Mutating an antibody Fv against a DUF5634 family protein

The target is a DUF5634 family protein from Paraliobacillus: MKIRMRNQLIENLELSIPQLSNKYHFDSMTTYLAKGQADSLYIGYKITVNTRNYYVYLPFMSYSEEALIPLTPIWTLQSENYKGPSFRGFDHLDNCLDALDQSGKDNSINQAI

The starting Fv, numbered sequentially along each chain: VH: QVQLVQSGAEVKKPGASVKVSCKASGYTFTSYPMHWVRQAPGQGLEYMGWINPKSGNTNYAQKFQGRVTMTRDTSISTVYMEVRRLRSDDTAVYYCATLRGLDLVWGQGTLVTVSS VL: DIVMTQSPSSLSASVGDRVTITCRASQNIRTELHWYQHEPGKAPKLLIYAASFLQGGVTSRFSGSGSGTDFTLTISTLQPEDFATYYCLQKFSLLITFGGGTKVDIK

Predicted starting complex, target first:
Amino acid sequence: MKIRMRNQLIENLELSIPQLSNKYHFDSMTTYLAKGQADSLYIGYKITVNTRNYYVYLPFMSYSEEALIPLTPIWTLQSENYKGPSFRGFDHLDNCLDALDQSGKDNSINQAI
Amino acid sequence: QVQLVQSGAEVKKPGASVKVSCKASGYTFTSYPMHWVRQAPGQGLEYMGWINPKSGNTNYAQKFQGRVTMTRDTSISTVYMEVRRLRSDDTAVYYCATLRGLDLVWGQGTLVTVSS
Amino acid sequence: DIVMTQSPSSLSASVGDRVTITCRASQNIRTELHWYQHEPGKAPKLLIYAASFLQGGVTSRFSGSGSGTDFTLTISTLQPEDFATYYCLQKFSLLITFGGGTKVDIK
Repeated sequence: MKIRMRNQLIENLELSIPQLSNKYHFDSMTTYLAKGQADSLYIGYKITVNTRNYYVYLPFMSYSEEALIPLTPIWTLQSENYKGPSFRGFDHLDNCLDALDQSGKDNSINQAI
Repeated sequence: QVQLVQSGAEVKKPGASVKVSCKASGYTFTSYPMHWVRQAPGQGLEYMGWINPKSGNTNYAQKFQGRVTMTRDTSISTVYMEVRRLRSDDTAVYYCATLRGLDLVWGQGTLVTVSS
Repeated sequence: DIVMTQSPSSLSASVGDRVTITCRASQNIRTELHWYQHEPGKAPKLLIYAASFLQGGVTSRFSGSGSGTDFTLTISTLQPEDFATYYCLQKFSLLITFGGGTKVDIK
């Protein structure tokens, strides 16, 4: 069980934005934090592509006010639209971002329905 | 240290244009959209729009569509915001801001006064 | 554009009072609602981010709640330094929009 400090985690995610945004053609990429189910926290990135928001995050449990415990190493990709694509789990952030980048270029989400 | 430094105060006549600059330092300029916000005397904050410095893409709030133009020069990490056909109710302090982390970093503001 | 409706537009309260300010979005913005304190002549100061998270260095007298369209900022025990104007701000859209503000006057 590895405890992560929230402010340090957010800072580390922020430091990666220039390299990640240089690799991909997103309109915006920002650090994201939200309350999830059952007192969990979702931490990762909010990405805007063609006026649509996408959320790429890992779930954490609060150990204390600032200390977090990772729940799973599986990244979730979620669209802003409740009628959009279902959640998808990825072992690595790069796979999550690659899937999002490909979807924006090929409109592949439409064909999967 | 992230810093946004804006051009100085301006006095303009109705019908003229004004172009305010915002020079960024201390972060990767092209990785973060730049936002513009103004505050008229005695009024609240009013959002104007954003520019993506990497692509040059812009999106303007509906009120300002057609009167505002945002541009950038990536070689000097600078964004420009121009308001055309100025009216007296365009008198305001104009701010640039960028979102880094979970908070906005603001420029110092530029007072634009429109008077006859 | 996402319209943010903030109320009340102003209020007067005594030191020690509990103050509640509300903000309503014209569409579901999840929890992407932030609260700022603004004093004339200064840059706005972030108080609460993502609806309910207290920004570092901000007194715990401030708290936030809500999701979807309805959000609340609470000052548990008003102090003289809390004299300011408060804004809600949504970052769900890149076209960030603000509520009209709530001016808090200390009696």

All structures and binding outcomes here are computed predictions, with no experiment behind them.

1. The starting design is our reference. Heavy Arg100 rests against target Glu14. Light Asn28 hydrogen-bonds to target Tyr82, light Glu32 pairs with target Lys46 and bonds to Tyr55, and light Leu94 lies on target Ser28 and Thr48. With heavy Arg100→Lys and light Asn28→Val, Glu32→His and Leu94→Asn, is binding tighter or looser? Prediction: Far looser. No reliable complex emerges. Losing a salt bridge and polar contacts together may be responsible, but no mutation is tested alone.

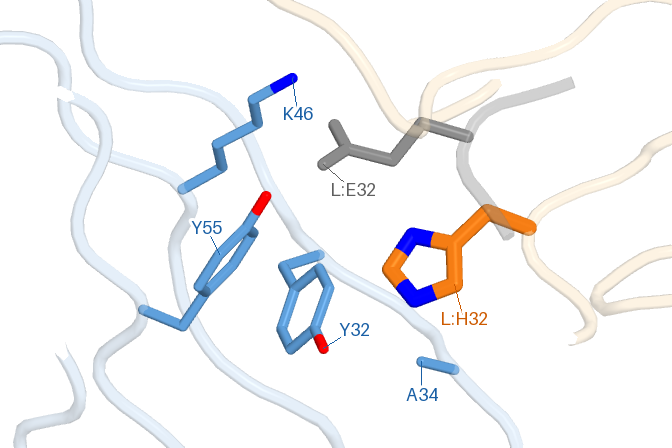
Light Glu32→His near target Lys46 and Tyr55, with the old side chain gray, the new one orange and target residues blue. Only one of the repeated predictions is pictured each time, with dashes for its possible hydrogen bonds; only those that persist from model to model count as bonds in the text.

2. Heavy Asn52 hydrogen-bonds to the backbone of target Asp27, while light Ser52 grazes target Lys35. Is binding preserved with heavy Asn52→Asp and light Ser52→Lys? Prediction: No, it is greatly reduced. The pose becomes uncertain. Each mutation puts a charge beside a like charge on the target, so repulsion is plausible.

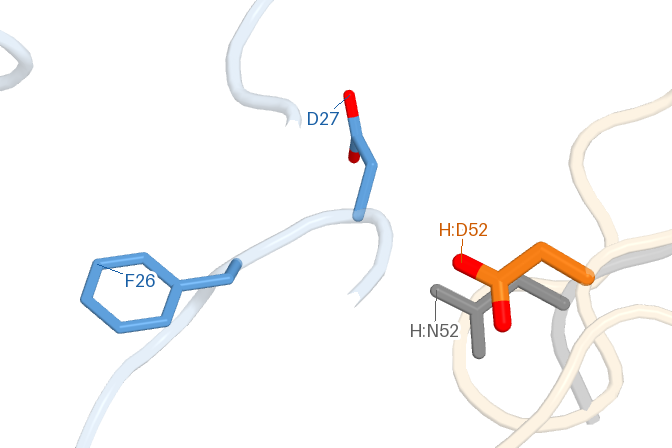
Heavy Asn52→Asp near target Phe26 and Asp27.

3. Consider heavy Arg100→Asp, beside target Glu14, and light Phe92→Met, where the ring lies against target Glu80 and the backbone bonds to target Lys46 and Asn53. Do they raise, lower or preserve binding? Prediction: They lower it sharply. The Fv has no dependable placement. Aspartate may repel Glu14, and flexible methionine may support the light loop less well than a ring.

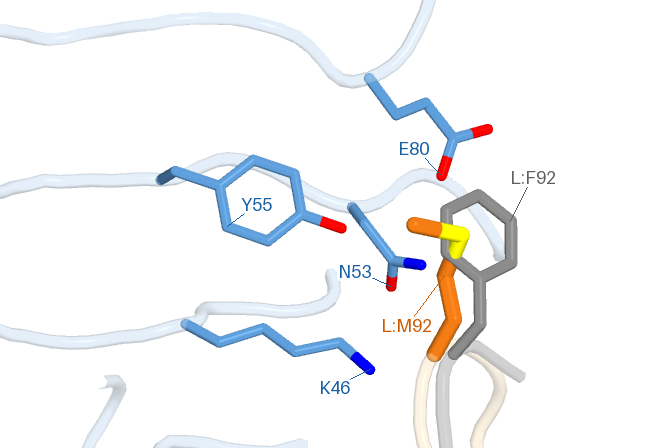
Light Phe92→Met near target Lys46, Asn53 and Glu80.

4. Heavy Leu99 packs against target Thr30. Light Lys91 and Phe92 both bond through their backbones to target Lys46, close to light Leu94 on target Thr48. How do heavy Leu99→Glu and light Lys91→Ser, Phe92→Glu and Leu94→Ile affect complex formation? Prediction: It is strongly disfavoured. No clear pose remains. Charges replace hydrophobic side chains, and Glu92 would probably face target Glu80.

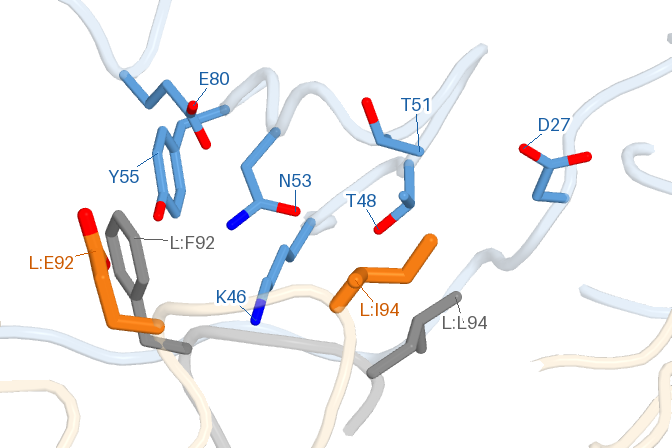
Light Leu94→Ile and Phe92→Glu near target Lys46, Thr48 and Glu80.

5. Heavy Ser31 bonds to target Ser21, and heavy Leu102 touches target Ile10. Light Tyr49 and Phe53 cover target Leu33, with Phe53 also reaching Ala34, Lys35 and Leu41. Do heavy Ser31→Thr and Leu102→Ile, with light Tyr49→His and Phe53→Leu, tighten or loosen binding? Prediction: Neither; it binds about as well, and the reference stays. Thr31 trades its hydrogen bond for packing on target Pro18, and Ile102 reaches target Ile10 and Leu33. His49 and Leu53 still cover that leucine, though Leu53 loses Lys35. Keeping the nonpolar patch covered seems sufficient.

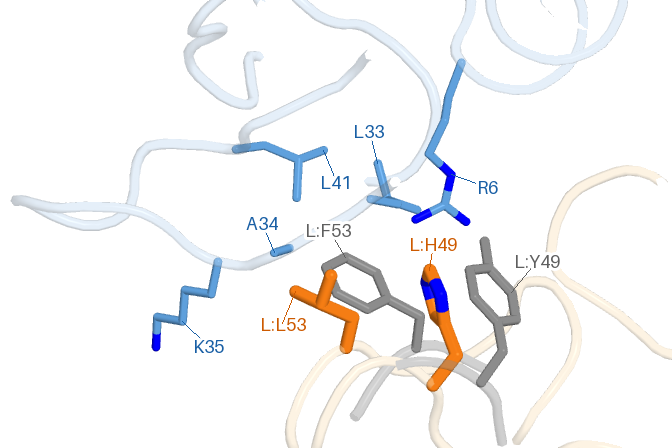
Light Phe53→Leu and Tyr49→His near target Leu33, Ala34 and Leu41.

6. Heavy Asn52 bonds to target Asp27, and light Ala50 brushes target Leu33. Light Lys91 and Leu94 meet target Lys46 and Thr48, respectively. Does binding survive heavy Asn52→Asp with light Ala50→Pro, Lys91→Arg and Leu94→Pro? Prediction: No, it falls steeply. The complex is poorly defined. Asp52 again approaches an acid, and the prolines could distort the light loops.

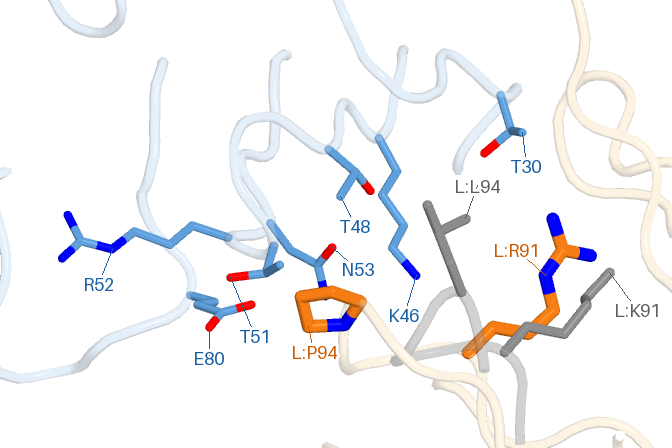
Light Leu94→Pro and Lys91→Arg near target Lys46 and Thr48.

7. Heavy Thr28 lies on target Pro18, heavy Lys54 bonds to the backbone of target Ser21, and heavy Arg100 meets target Glu14. Light Asn28 bonds to target Tyr82. What do heavy Thr28→Met, Lys54→His and Arg100→Ala, plus light Asn28→Tyr, do to binding? Prediction: They lower it greatly. No trustworthy pose shows why, though removing positive charge near an acidic helix could contribute.

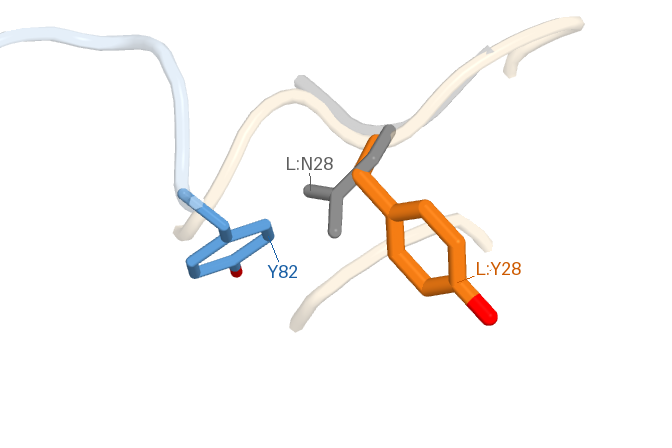
Light Asn28→Tyr near target Tyr82.

8. Heavy Ser31 bonds to target Ser21, and the backbone of heavy Gly101 bonds to target Glu14. What becomes of complex formation with heavy Ser31→Gly and Gly101→Pro? Prediction: It is heavily disfavoured. The Fv finds no convincing position. Glycine lacks the hydroxyl and proline lacks a backbone NH, so both bonds are probably lost.

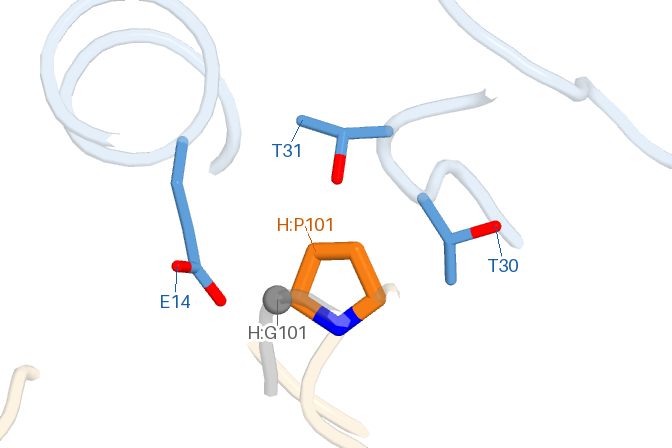
Heavy Gly101→Pro near target Glu14, Thr30 and Thr31.

9. Heavy Pro33 skims target Asp27 and Ser28, while heavy Arg100 and Gly101 meet target Glu14. Light Arg30 lies on target Tyr55 and bonds to Gln78. Is binding tighter or looser with heavy Pro33→Tyr, Arg100→Tyr and Gly101→Ala, plus light Arg30→Asp? Prediction: Much looser, unfortunately. The pose is unresolved. Tyr33 may crowd the interface, and Asp30 brings negative charge near target Glu80.

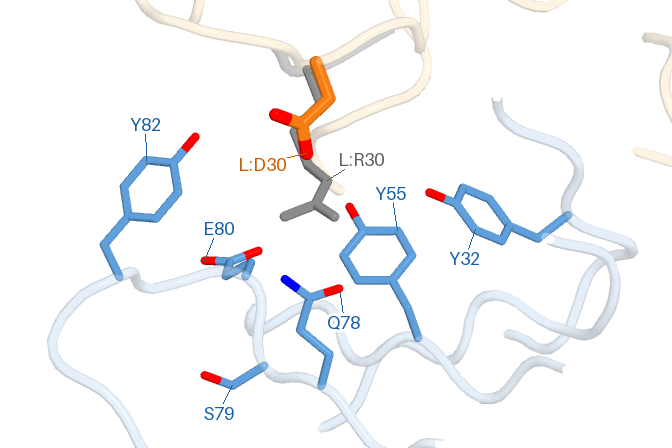
Light Arg30→Asp near target Tyr55, Gln78 and Glu80.

10. Light Arg30 and Glu32 engage target Tyr55, along with Gln78 and Lys46, respectively. Light Tyr49 covers target Leu33, and light Leu94 meets target Ser28 and Thr48. Is binding preserved with light Arg30→Gln, Glu32→Gln, Tyr49→Phe and Leu94→Ala? Prediction: Yes, essentially, so the reference stands. Gln32 now packs on target Tyr32, which Gln30 just brushes. Phe49 grazes target Arg6 and Leu33, and Ala94 has no lasting contact. A new bond from light Thr31 to the backbone of target Lys35 may compensate; the salt bridge appears dispensable here.

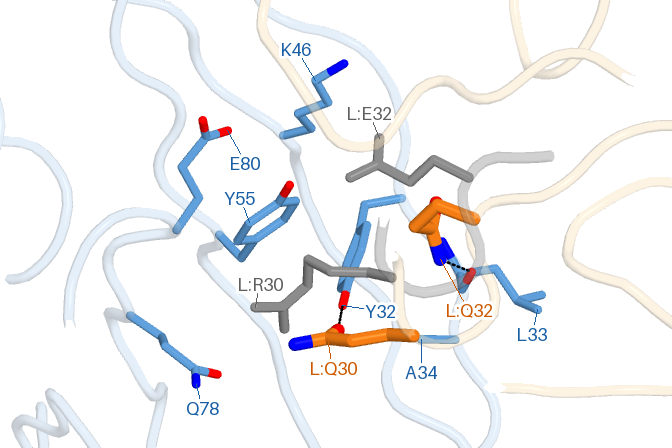
Light Glu32→Gln and Arg30→Gln near target Tyr32, Lys46 and Tyr55.

11. Consider heavy Thr28→Ile and Leu102→Ile, at contacts with target Pro18 and Ile10, with light Arg30→Ser and Phe53→Trp, at contacts with target Tyr55 and the Leu33 patch. Does binding rise, fall or hold? Prediction: It falls sharply. No credible complex forms. Ile102 was tolerated in candidate 5, so suspicion shifts to the others, perhaps the bulky tryptophan or the short serine.

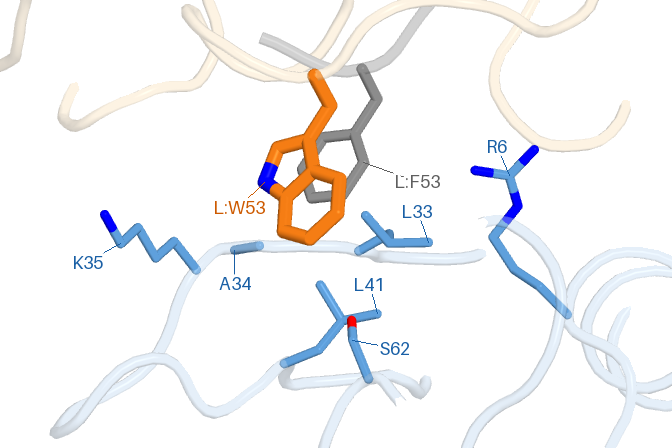
Light Phe53→Trp near target Leu33, Lys35 and Leu41.

12. Heavy Ser31 and Gly101 bond to target Ser21 and Glu14. Heavy Pro33 and light Ser52 only graze the target, around Ser28 and Lys35, respectively. How does complex formation respond to heavy Ser31→Asn, Pro33→Arg and Gly101→Gln, with light Ser52→Gly? Prediction: It is strongly disfavoured. The placement is unreliable and leaves the cause open, although arginine may be too large for position 33.

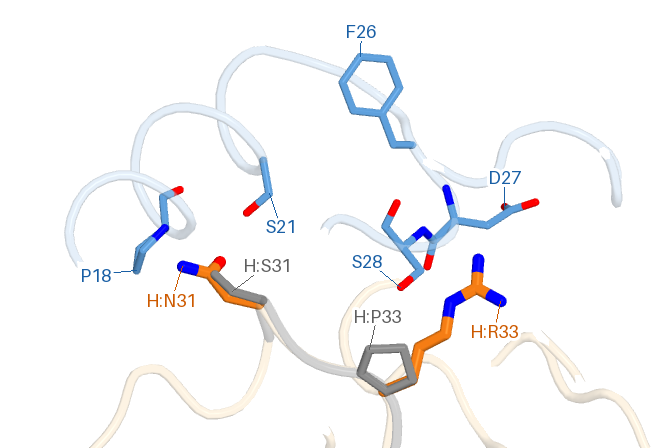
Heavy Ser31→Asn and Pro33→Arg near target Ser21, Asp27 and Ser28.

13. Heavy Gly101 offers target Glu14 only its backbone, and heavy Leu102 packs against target Ile10. With heavy Gly101→Tyr and Leu102→Gln, is binding tighter or looser? Prediction: Far tighter, and this candidate becomes the reference. Tyr101 keeps the backbone bond and packs against target Glu11 and Glu14. Gln102 hydrogen-bonds to both the side chain and backbone of target Thr31. Light Ser52 gains a bond to target Lys35, while heavy Tyr32 stops packing on Glu14. The pair probably fills space along the helix and anchors the loop to the neighbouring strand, though their shares cannot be separated.

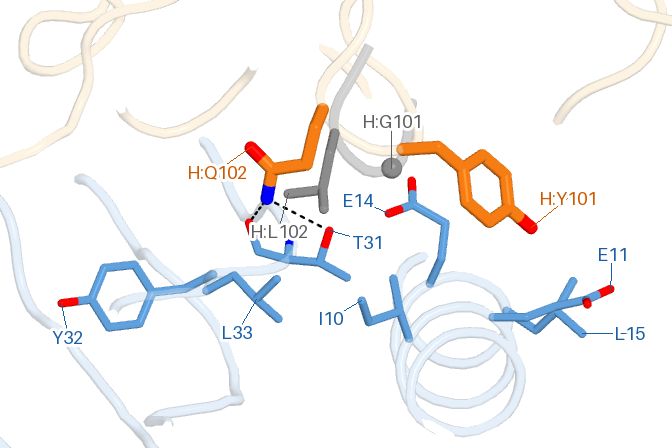
Heavy Gly101→Tyr and Leu102→Gln near target Glu11, Glu14 and Thr31.

14. Heavy Pro33 now packs on target Ser28, and heavy Tyr101 on target Glu11 and Glu14. Light Ser52 bonds to target Lys35, while light Ile96 makes no steady contact. Is binding preserved with heavy Pro33→Leu and Tyr101→Leu, plus light Ser52→Asp and Ile96→Phe? Prediction: Preserved and improved, giving a new reference. Leu101 keeps the tyrosine's contacts and adds target Ile10, and Asp52 forms a salt bridge with Lys35. These are the likeliest gains, since heavy Leu33 only skims the target and Phe96 still has no steady contact. Heavy Tyr32 packs on Glu14 again, while heavy Trp50 leaves target Asp27.

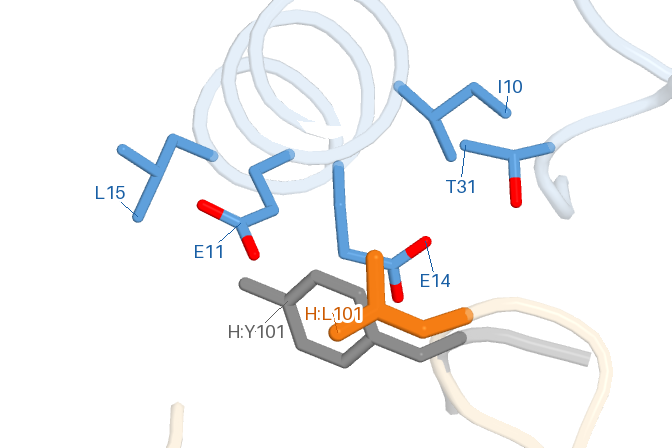
Heavy Tyr101→Leu near target Ile10, Glu11 and Glu14.

15. Heavy Arg100 now just brushes target Glu14, and light Asp52 pairs with target Lys35. Do heavy Arg100→His and light Asp52→Glu raise, lower or preserve binding? Prediction: They preserve it, and the reference is unchanged. His100 stays marginal and Glu52 keeps the salt bridge, although heavy Tyr32 loses packing on Glu14 and light Phe53 on Lys35. Either acid seems to serve, and Arg100 appears replaceable in this background.

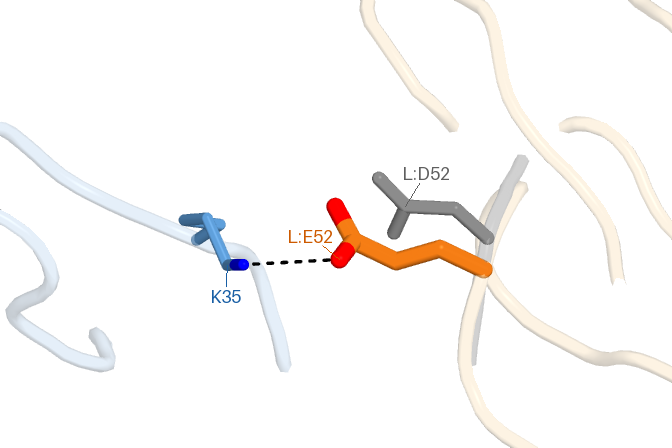
Light Asp52→Glu near target Lys35.

16. Heavy Leu33 and Arg100 lightly touch target Ser28 and Glu14, respectively. Light Arg30 engages target Tyr55 and Gln78, and light Asp52 pairs with target Lys35. How do heavy Leu33→Tyr and Arg100→Tyr, with light Arg30→Asp and Asp52→Phe, affect complex formation? Prediction: It is greatly disfavoured. No dependable pose remains. Phenylalanine cannot make the salt bridge, and the other mutations repeat those of candidate 9, so the same crowding or repulsion may apply.

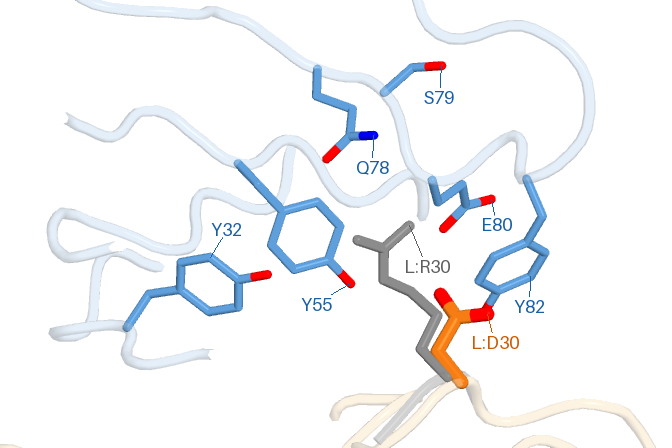
Light Arg30→Asp near target Tyr55, Gln78 and Glu80.

17. Heavy Thr28 rests on target Pro18, heavy Asn52 bonds to target Asp27, and heavy Leu101 covers target Ile10, Glu11 and Glu14. Light Asp52 pairs with target Lys35. Is binding tighter or looser with heavy Thr28→Val, Asn52→Trp and Leu101→Ser, plus light Asp52→Glu? Prediction: Looser, so the reference stays. Val28 keeps its contact, but Trp52 merely grazes target Phe26 and Asp27. Ser101 bonds to Glu11 and keeps the backbone bond to Glu14, yet gives up the packing. Glu52 now hardly reaches Lys35, and light Phe53 stops packing on it. The added bond apparently cannot repay these losses.

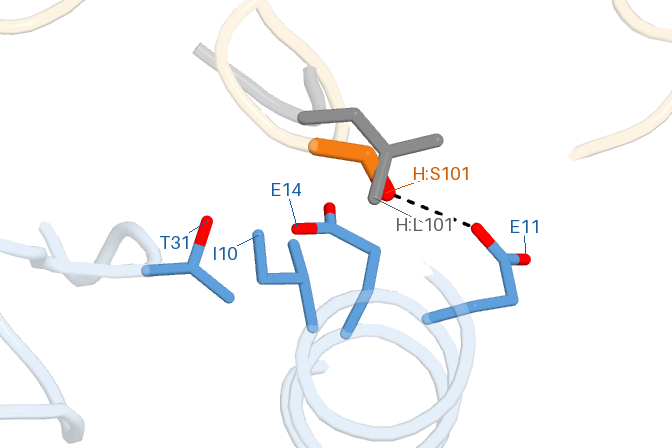
Heavy Leu101→Ser near target Ile10, Glu11 and Glu14.

Candidate 14 is the best overall, with a confidently modelled interface and far better predicted binding than the start. It carries heavy Pro33→Leu, Gly101→Leu and Leu102→Gln, and light Ser52→Asp and Ile96→Phe.

Its sequence is: VH: QVQLVQSGAEVKKPGASVKVSCKASGYTFTSYLMHWVRQAPGQGLEYMGWINPKSGNTNYAQKFQGRVTMTRDTSISTVYMEVRRLRSDDTAVYYCATLRLQDLVWGQGTLVTVSS VL: DIVMTQSPSSLSASVGDRVTITCRASQNIRTELHWYQHEPGKAPKLLIYAADFLQGGVTSRFSGSGSGTDFTLTISTLQPEDFATYYCLQKFSLLFTFGGGTKVDIK

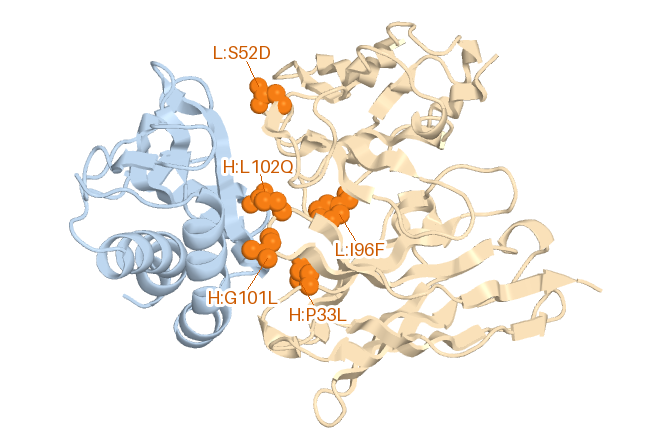
The final complex, with the target pale blue, the binder pale orange and side chains that differ from the start as orange spheres.

What, then, does this target want? The predictions favor a sizeable hydrophobic side chain at heavy 101, covering the target helix at Ile10, Glu11 and Glu14 while its backbone bonds to Glu14. They favor glutamine at heavy 102 for target Thr31, asparagine at heavy 52 for the backbone of target Asp27, and an acid at light 52 for target Lys35. Light 53 suits phenylalanine or leucine over target Leu33. The best design also retains light Arg30 and Glu32 around target Tyr55, though glutamines are tolerated, and the backbone bonds from light Lys91 and Phe92 to target Lys46.

The predictions discourage like charges facing each other, proline at heavy 101, and tyrosine or arginine at heavy 33. Because every candidate combines mutations, these preferences remain inferences.